# Side-chain chemistry at the interface between a minibinder and a PAS domain

A binder that lies across a β-sheet must cover nonpolar side chains without stranding the charged groups among them away from water. This site on a PAS domain S-box protein from Alphaproteobacteria posed that problem, with aliphatic and charged residues on its strands and aromatic rings on a neighbouring helix and loop. All structures and binding outcomes described here were computed, not measured.

Target sequence: MDRSEHSLGTSSKFELLVQSVTDYAIYMLDAQGRVASWNPGARRFKGYEHDEIIGEHFSRFYTQEDQTREIPRIALETAERDGRFEAEGWRVRKDGSRFWASVVIDPIRNPTGTVVGFAKVTRDLTERRVAEEE

Starting minibinder, 64 residues: MSAIEALLIALLKFYARYKQYPGKEGAKEILEKYKKELEPKLTPEHRKIFDEIAEELIKEAEKQ

In the starting model, binder helix 1 ran across the sheet, while helix 3 lay against target K13, F14 and L17. Each variant was made from, and compared with, the best design so far, called the template. Changes were carried forward only when predicted binding improved.

## Helix 1 and its surroundings

Variant 1 combined Q20E in helix 1 with Y34I in helix 2, replacing residues that had no lasting contact with the target. Predicted binding was essentially unchanged. Neither new side chain engaged the target, which probably explains the tolerance, although binder L12 lost its contact with target M28.

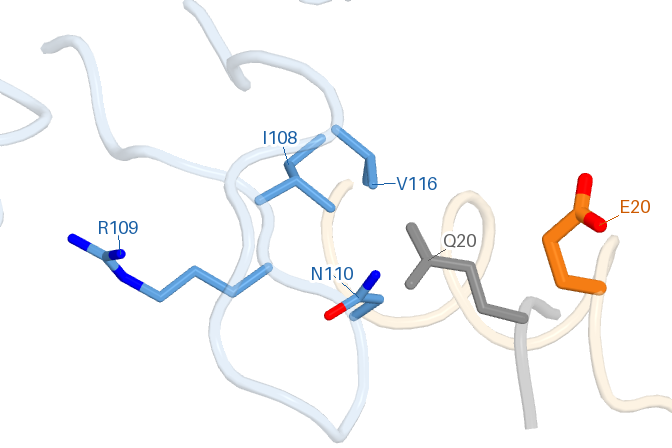
Q20E is shown near target I108, R109 and V116, with the old side chain gray, the new one orange and target residues blue. These views use one predicted model apiece and draw its polar contacts as dashes; the text goes by what most predictions agree on, which may be fewer bonds.

Variant 2 made E5L and I9V in helix 1. Binder E5 had rested against target Y24, and I9 against target V104, D106, A119 and V121. The predicted effect was negative, and the binder could not be placed reliably. The shorter valine may have underfilled the patch on the sheet, but the loss of glutamate could also have contributed.

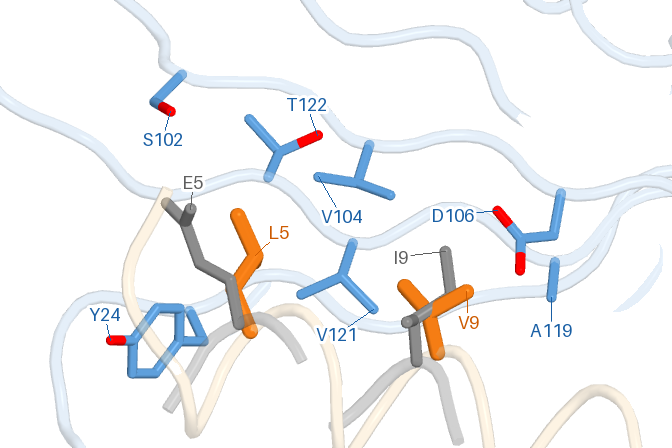
I9V and E5L are shown with target Y24, V104, D106, A119 and V121.

In variant 3, L12I altered a helix 1 residue touching target I26, Y27, M28 and A119, while K41R altered a loop lysine near the like charge of target R84. The pair was predicted to be harmless. I12 exchanged target Y27 for F14, and R41 grazed target E86. Position 12 apparently did not require the exact shape of leucine.

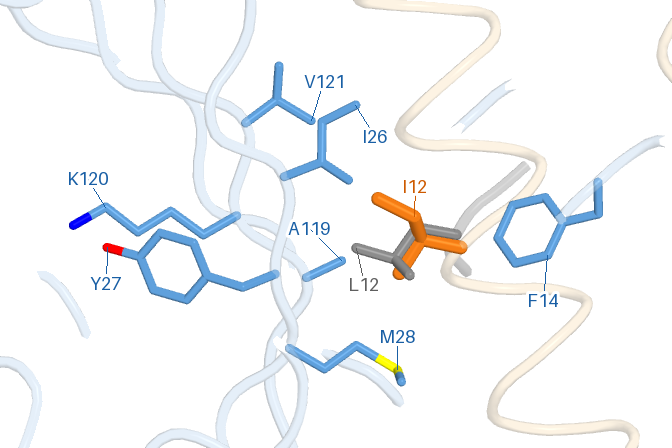
L12I is shown among target F14, I26, Y27, M28 and A119.

Variant 4 carried M1K and L11N. The binder's N-terminal methionine had lain on target R84 and V104, whereas L11 in helix 1 only brushed target F14 and L17. Predicted binding was reduced, and no dependable arrangement emerged. Lysine may have been repelled by target R84, and asparagine, a poor helix former, may have weakened helix 1.

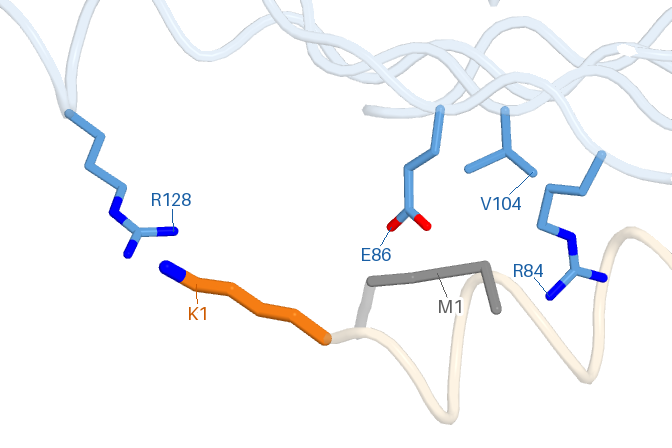
M1K is shown near target R84, E86 and V104, with the variant laid onto the template's pose.

## The sheet face and the helix 3 flank

Variant 5 paired I9R, over the patch around target V104 and A119, with I53M, at a helix 3 residue contacting target K13, F14 and L17. These changes were predicted to be harmful, and the binder's position became uncertain. Burying a charged guanidinium group among aliphatic side chains is costly and offers a plausible cause, although I53M was not tested alone.

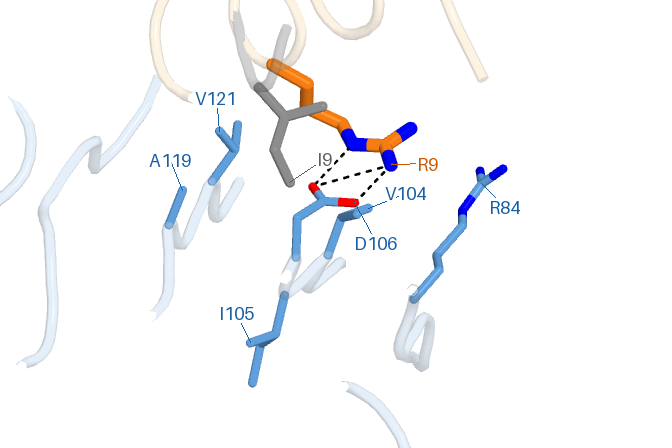
I9R is shown with target R84, V104, D106, A119 and V121.

Variant 6 introduced K13Y in helix 1 and I49F in helix 3. Binder K13 had formed a salt bridge with target D106, while I49 had no persistent partner on the target. Predicted binding fell, leaving no trustworthy model of the contacts. Tyrosine cannot supply a positive charge to the aspartate, which may account for the loss.

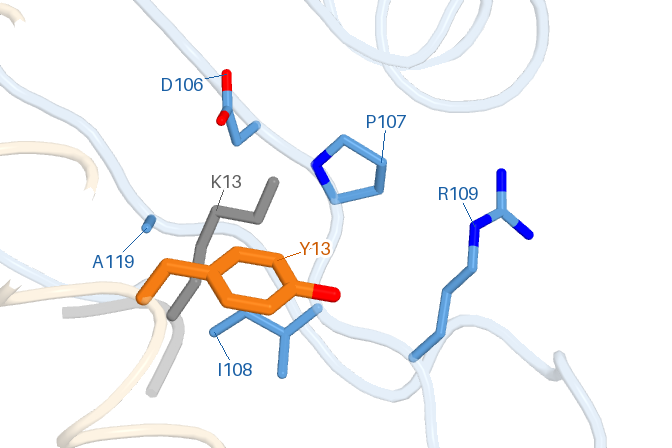
K13Y is shown beside target D106, P107 and I108.

Variant 7 combined L12T with E56D. Binder L12 had covered target I26, Y27, M28 and A119, and E56 in helix 3 had touched target S11 and K13, hydrogen bonding to the latter's backbone. The predicted effect was positive, and this variant became the template. T12 touched only target M28 and A119, D56 kept the backbone hydrogen bond, and binder L57 gained contact with target F14. Shorter side chains may have let the helices settle more comfortably, but neither change could be credited separately.

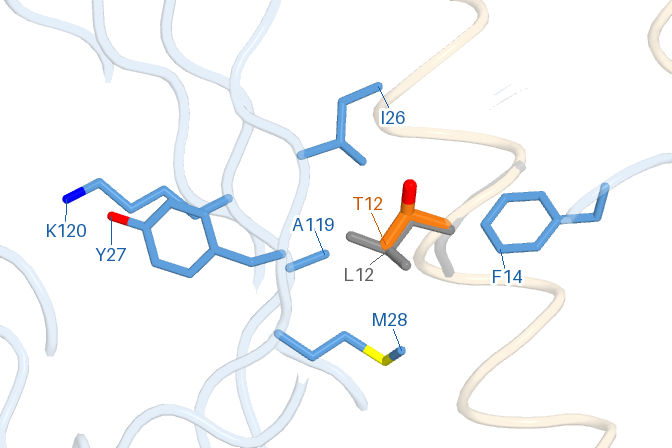
L12T is shown with target F14, I26, Y27, M28 and A119.

In variant 8, A16V enlarged a helix 1 residue lying on target M28 and I108, and D56E lengthened the residue bonded to the backbone of target K13. Predicted binding was reduced. Both positions kept their partners, and E56 even added a salt bridge to target K13, but binder Y15 lost contact with target M28. Valine may have crowded that region, or the longer acid may have fitted less well despite its ion pair.

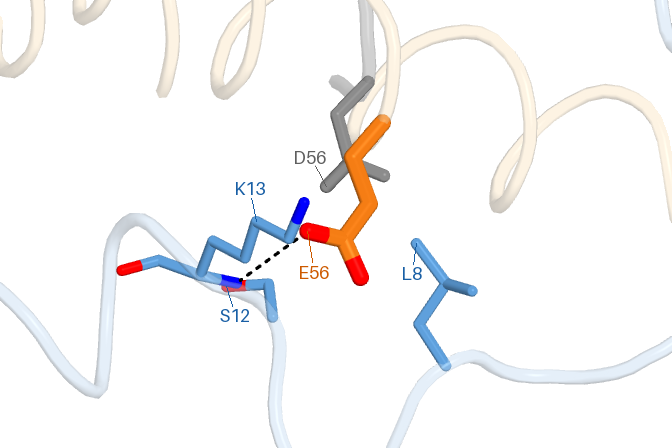
D56E is shown next to target L8, S12 and K13.

Variant 9 made M1Y and T12E. Binder M1 had touched target R84 and V104, with its backbone hydrogen bonded to target E86, and T12 had sat on target M28 and A119. The combination was predicted to be harmful and gave no well-defined complex. A carboxylate at position 12 would probably lose water without finding a countercharge, although the bulky tyrosine may also have interfered.

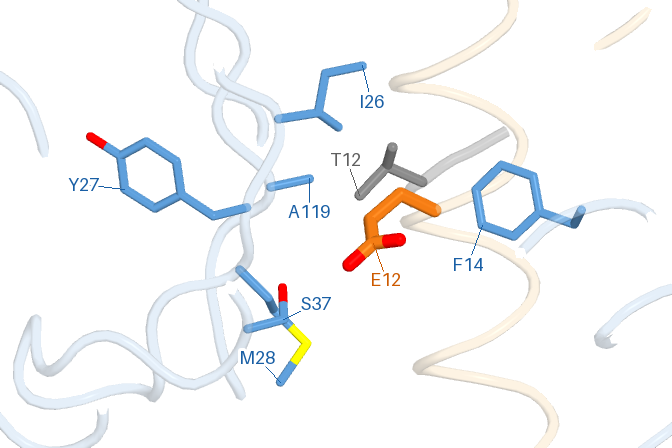
T12E is shown among target F14, I26, M28 and A119.

Variant 10 joined I9F to I53M. In this template, binder I9 contacted target V104, D106, A119, K120 and V121, and I53 contacted target K13 and F14. Predicted binding dropped sharply, and the binder had no reliable placement. A rigid phenyl ring may have been too large to fit between helix and sheet, with the contribution of methionine again unresolved.

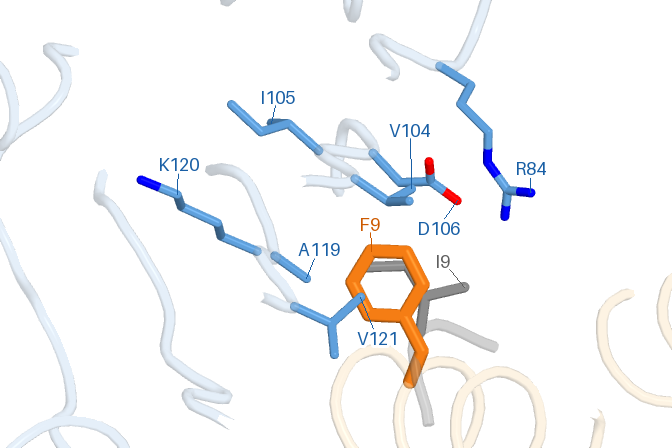
I9F is shown over target V104, D106, A119, K120 and V121.

Variant 11 carried K13R and Y15F in helix 1, where the lysine had paired with target D106 and the tyrosine had lain against target F14 and M28. The predicted effect was negative. R13 preserved the salt bridge but approached the like charge of target R84, and F15 retained only target F14. Elsewhere, binder D56 traded its backbone hydrogen bond for a salt bridge with target K13, and L57 left target F14. Either charge repulsion or the missing hydroxyl could have been responsible.

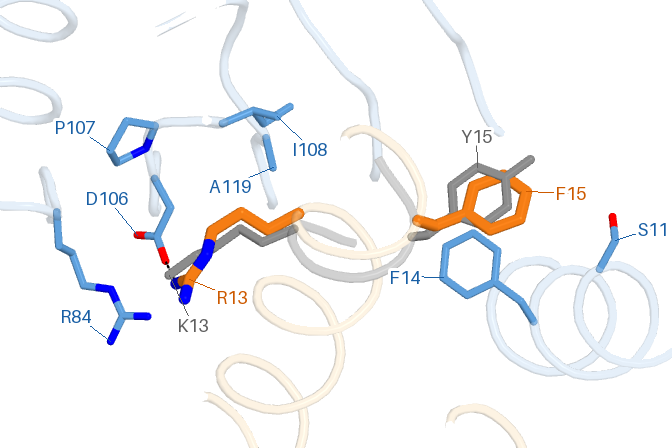
K13R and Y15F are shown with target F14, R84, D106 and I108.

Variant 12 made T12L, over target M28 and A119, together with I53V, against target K13 and F14. Predicted binding declined. L12 regained target I26 and Y27, and V53 kept its partners, but binder Y15 lost target M28. Wider contact at position 12 thus did not ensure a better design, consistent with variant 7, although the smaller valine may have borne part of the cost.

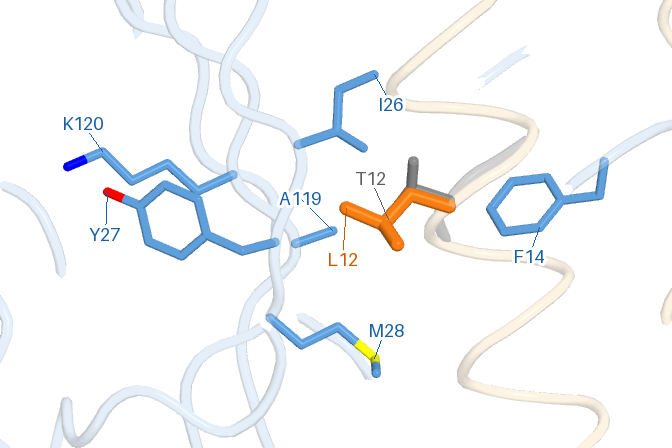
T12L is shown with target I26, Y27, M28 and A119.

Variant 13 introduced E5R, at the contact with target Y24, and I9R, at the patch around target V104 and V121. The changes were predicted to be very harmful, and the model did not settle on a binding geometry. Both made helix 1 more positive, so repulsion from target R84 may have compounded the cost of burying arginine.

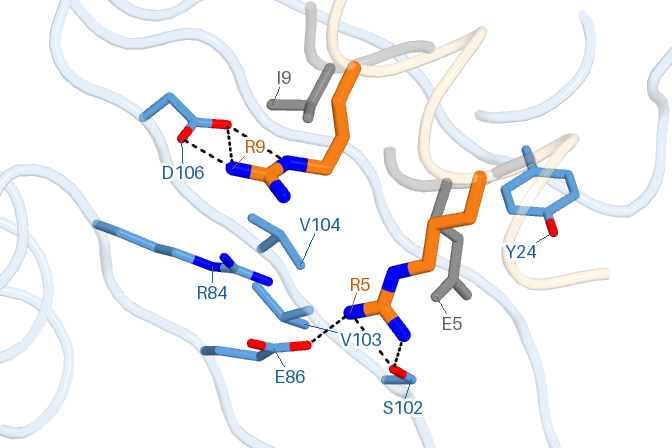
I9R and E5R are shown with target Y24, R84, E86, V104 and D106.

In variant 14, I9E and T12F replaced binder residues that shared target A119, with I9 also reaching target V104 and D106, and T12 reaching target M28. The predicted effect was strongly negative, and new contacts could not be assigned with confidence. Glutamate would bring a like charge toward target D106, while phenylalanine would add bulk where threonine had sufficed.

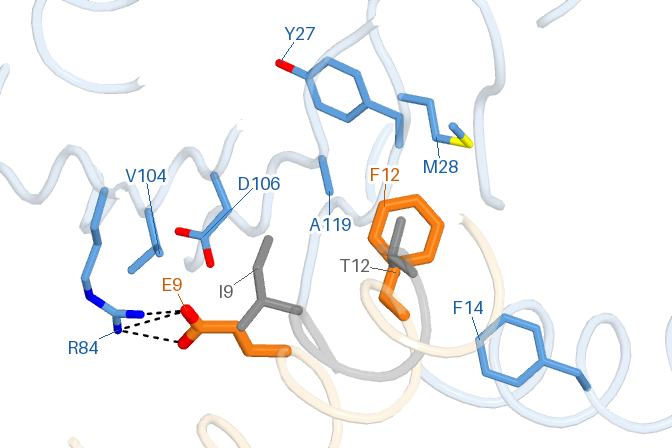
T12F and I9E are shown with target F14, M28, V104, D106 and A119.

## The aromatic rim around target F14 and Y24

Variant 15 combined Y15F with Q20H. Binder Y15 had contacted target F14 and M28, and Q20 had only skimmed target V116. Predicted binding was greatly reduced, with no credible docked arrangement. The missing hydroxyl was again a suspect, but the earlier contacts did not explain the size of the loss.

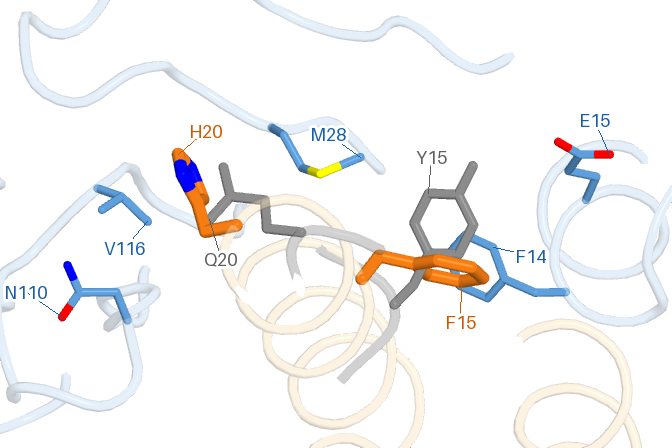
Y15F and Q20H are shown near target F14, E15, M28 and V116, with the variant laid onto the template's pose.

Variant 16 paired I9L, on the patch around target V104 and A119, with Y15F, beside target F14 and M28. This pair was predicted to be harmful. L9 kept the isoleucine's partners except target K120, and F15 lost target M28. As in variant 11, binder D56 lost its hydrogen bond to the target backbone and L57 left target F14. The recurrence pointed toward the shared Y15F change without clearing leucine.

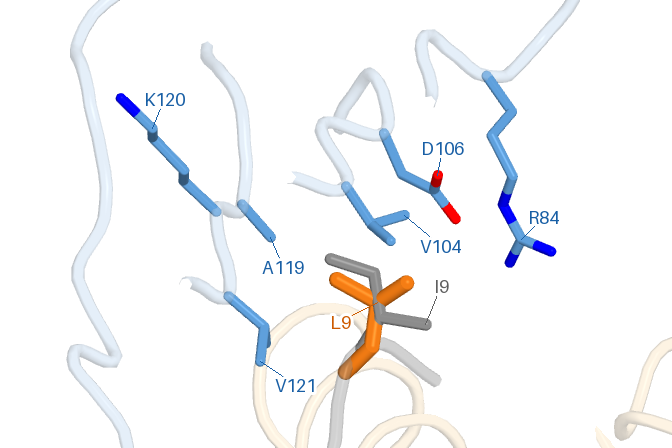
I9L is shown over target V104, D106, A119, K120 and V121.

Variant 17 made I4F and K19L, near opposite ends of helix 1. Binder I4 had touched target Y24, and K19 had no stable target contact. Predicted binding was greatly improved, and both changes entered the template. F4 spanned target V21 and Y24, whereas L19 only grazed target M28. Binder E5 also gained target V121, while L8 lost target L17 and L57 lost target F14. Broader nonpolar coverage by the ring is a reasonable explanation, although leucine may have helped too, and the two were not separated.

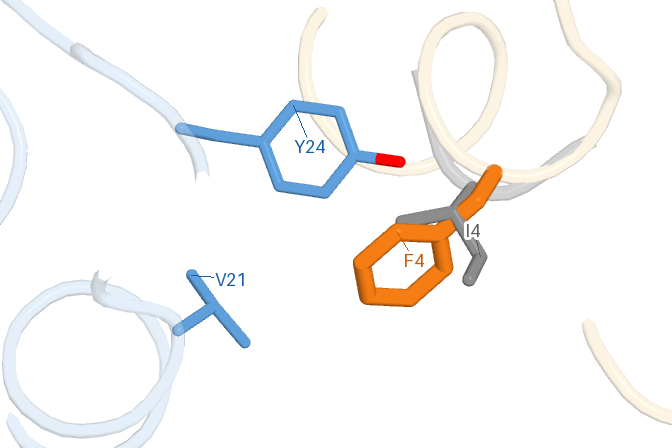
I4F is shown beside target V21 and Y24.

Variant 18 carried L11I and Y15R. Both original residues touched target F14, and in this template Y15 also contacted target M28 and hydrogen bonded to target E15. The predicted effect was large and negative. I11 and R15 touched only target F14, and binder E52 lost its salt bridge with target K13. Arginine apparently could not replace tyrosine's combination of ring and hydroxyl, though the β-branched isoleucine may also have strained the helix.

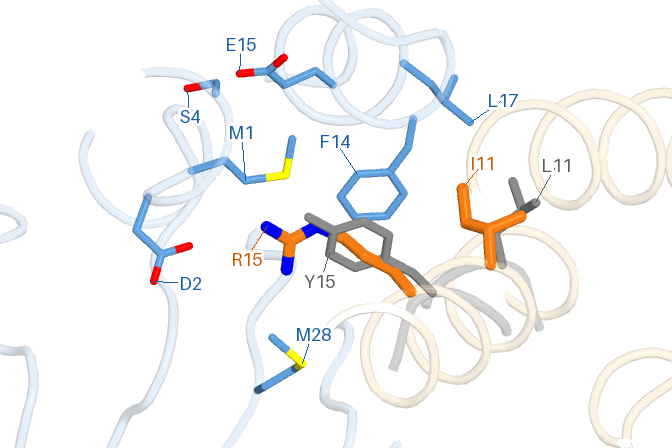
Y15R and L11I are shown with target F14, E15, L17 and M28.

Variant 19 combined P22K, in a binder loop with no regular target contact, and I53L, against target K13, F14 and L17. Predicted binding stayed about the same, so the template was retained. K22 remained free of the target, L53 kept the same partners, and binder T12 and A16 gained contact with target M28. Leucine probably supplied an equivalent nonpolar volume.

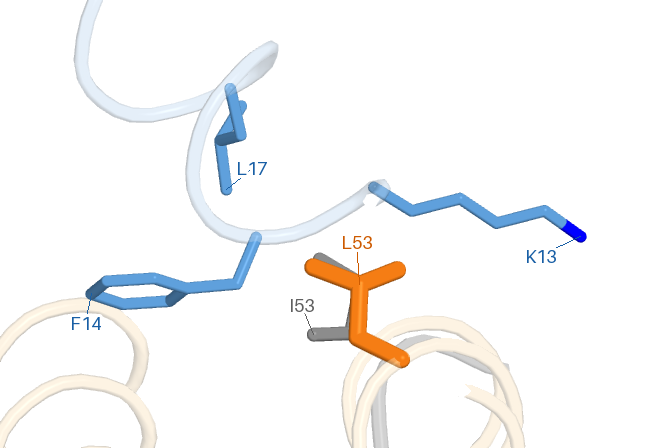
I53L is shown against target K13, F14 and L17.

## The interface as a whole

The best design was variant 17, which carried I4F, L12T, K19L and E56D. Its predicted binding was far better than that of the starting design, and its interface was modelled with confidence.

Final sequence: MSAFEALLIALTKFYARYLQYPGKEGAKEILEKYKKELEPKLTPEHRKIFDEIAEDLIKEAEKQ

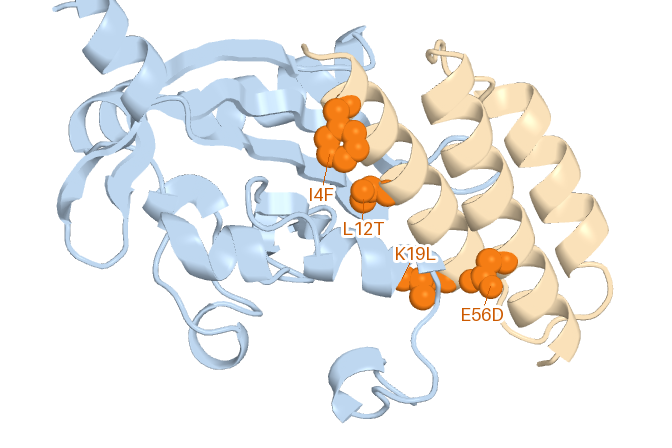
The final complex is shown with the target pale blue, the binder pale orange and the side chains that differ from the start as orange spheres.

Because changes came in pairs, the preferences of single positions remain inferences. Over the sheet, the predictions favored isoleucine at binder position 9, covering target V104, A119 and V121, and every variant that replaced it fared worse. They favored small residues nearby, with binder T12 on target A119 and A16 on target I108, as well as binder K13 paired with target D106 and M1 against target R84 and V104. Binder L8 and R17 also contacted the target but were never varied.

At the rim, the predictions favored phenylalanine at binder position 4 against target V21 and Y24, accompanied by binder L19, and tyrosine at position 15 against target F14, E15 and M28. On helix 3, they favored isoleucine or leucine at position 53 and an aspartate at position 56 that reached the backbone of target K13. They argued against charged or aromatic side chains at positions 9 and 12, against replacing the tyrosine at position 15, and against bringing more positive charge close to target R84.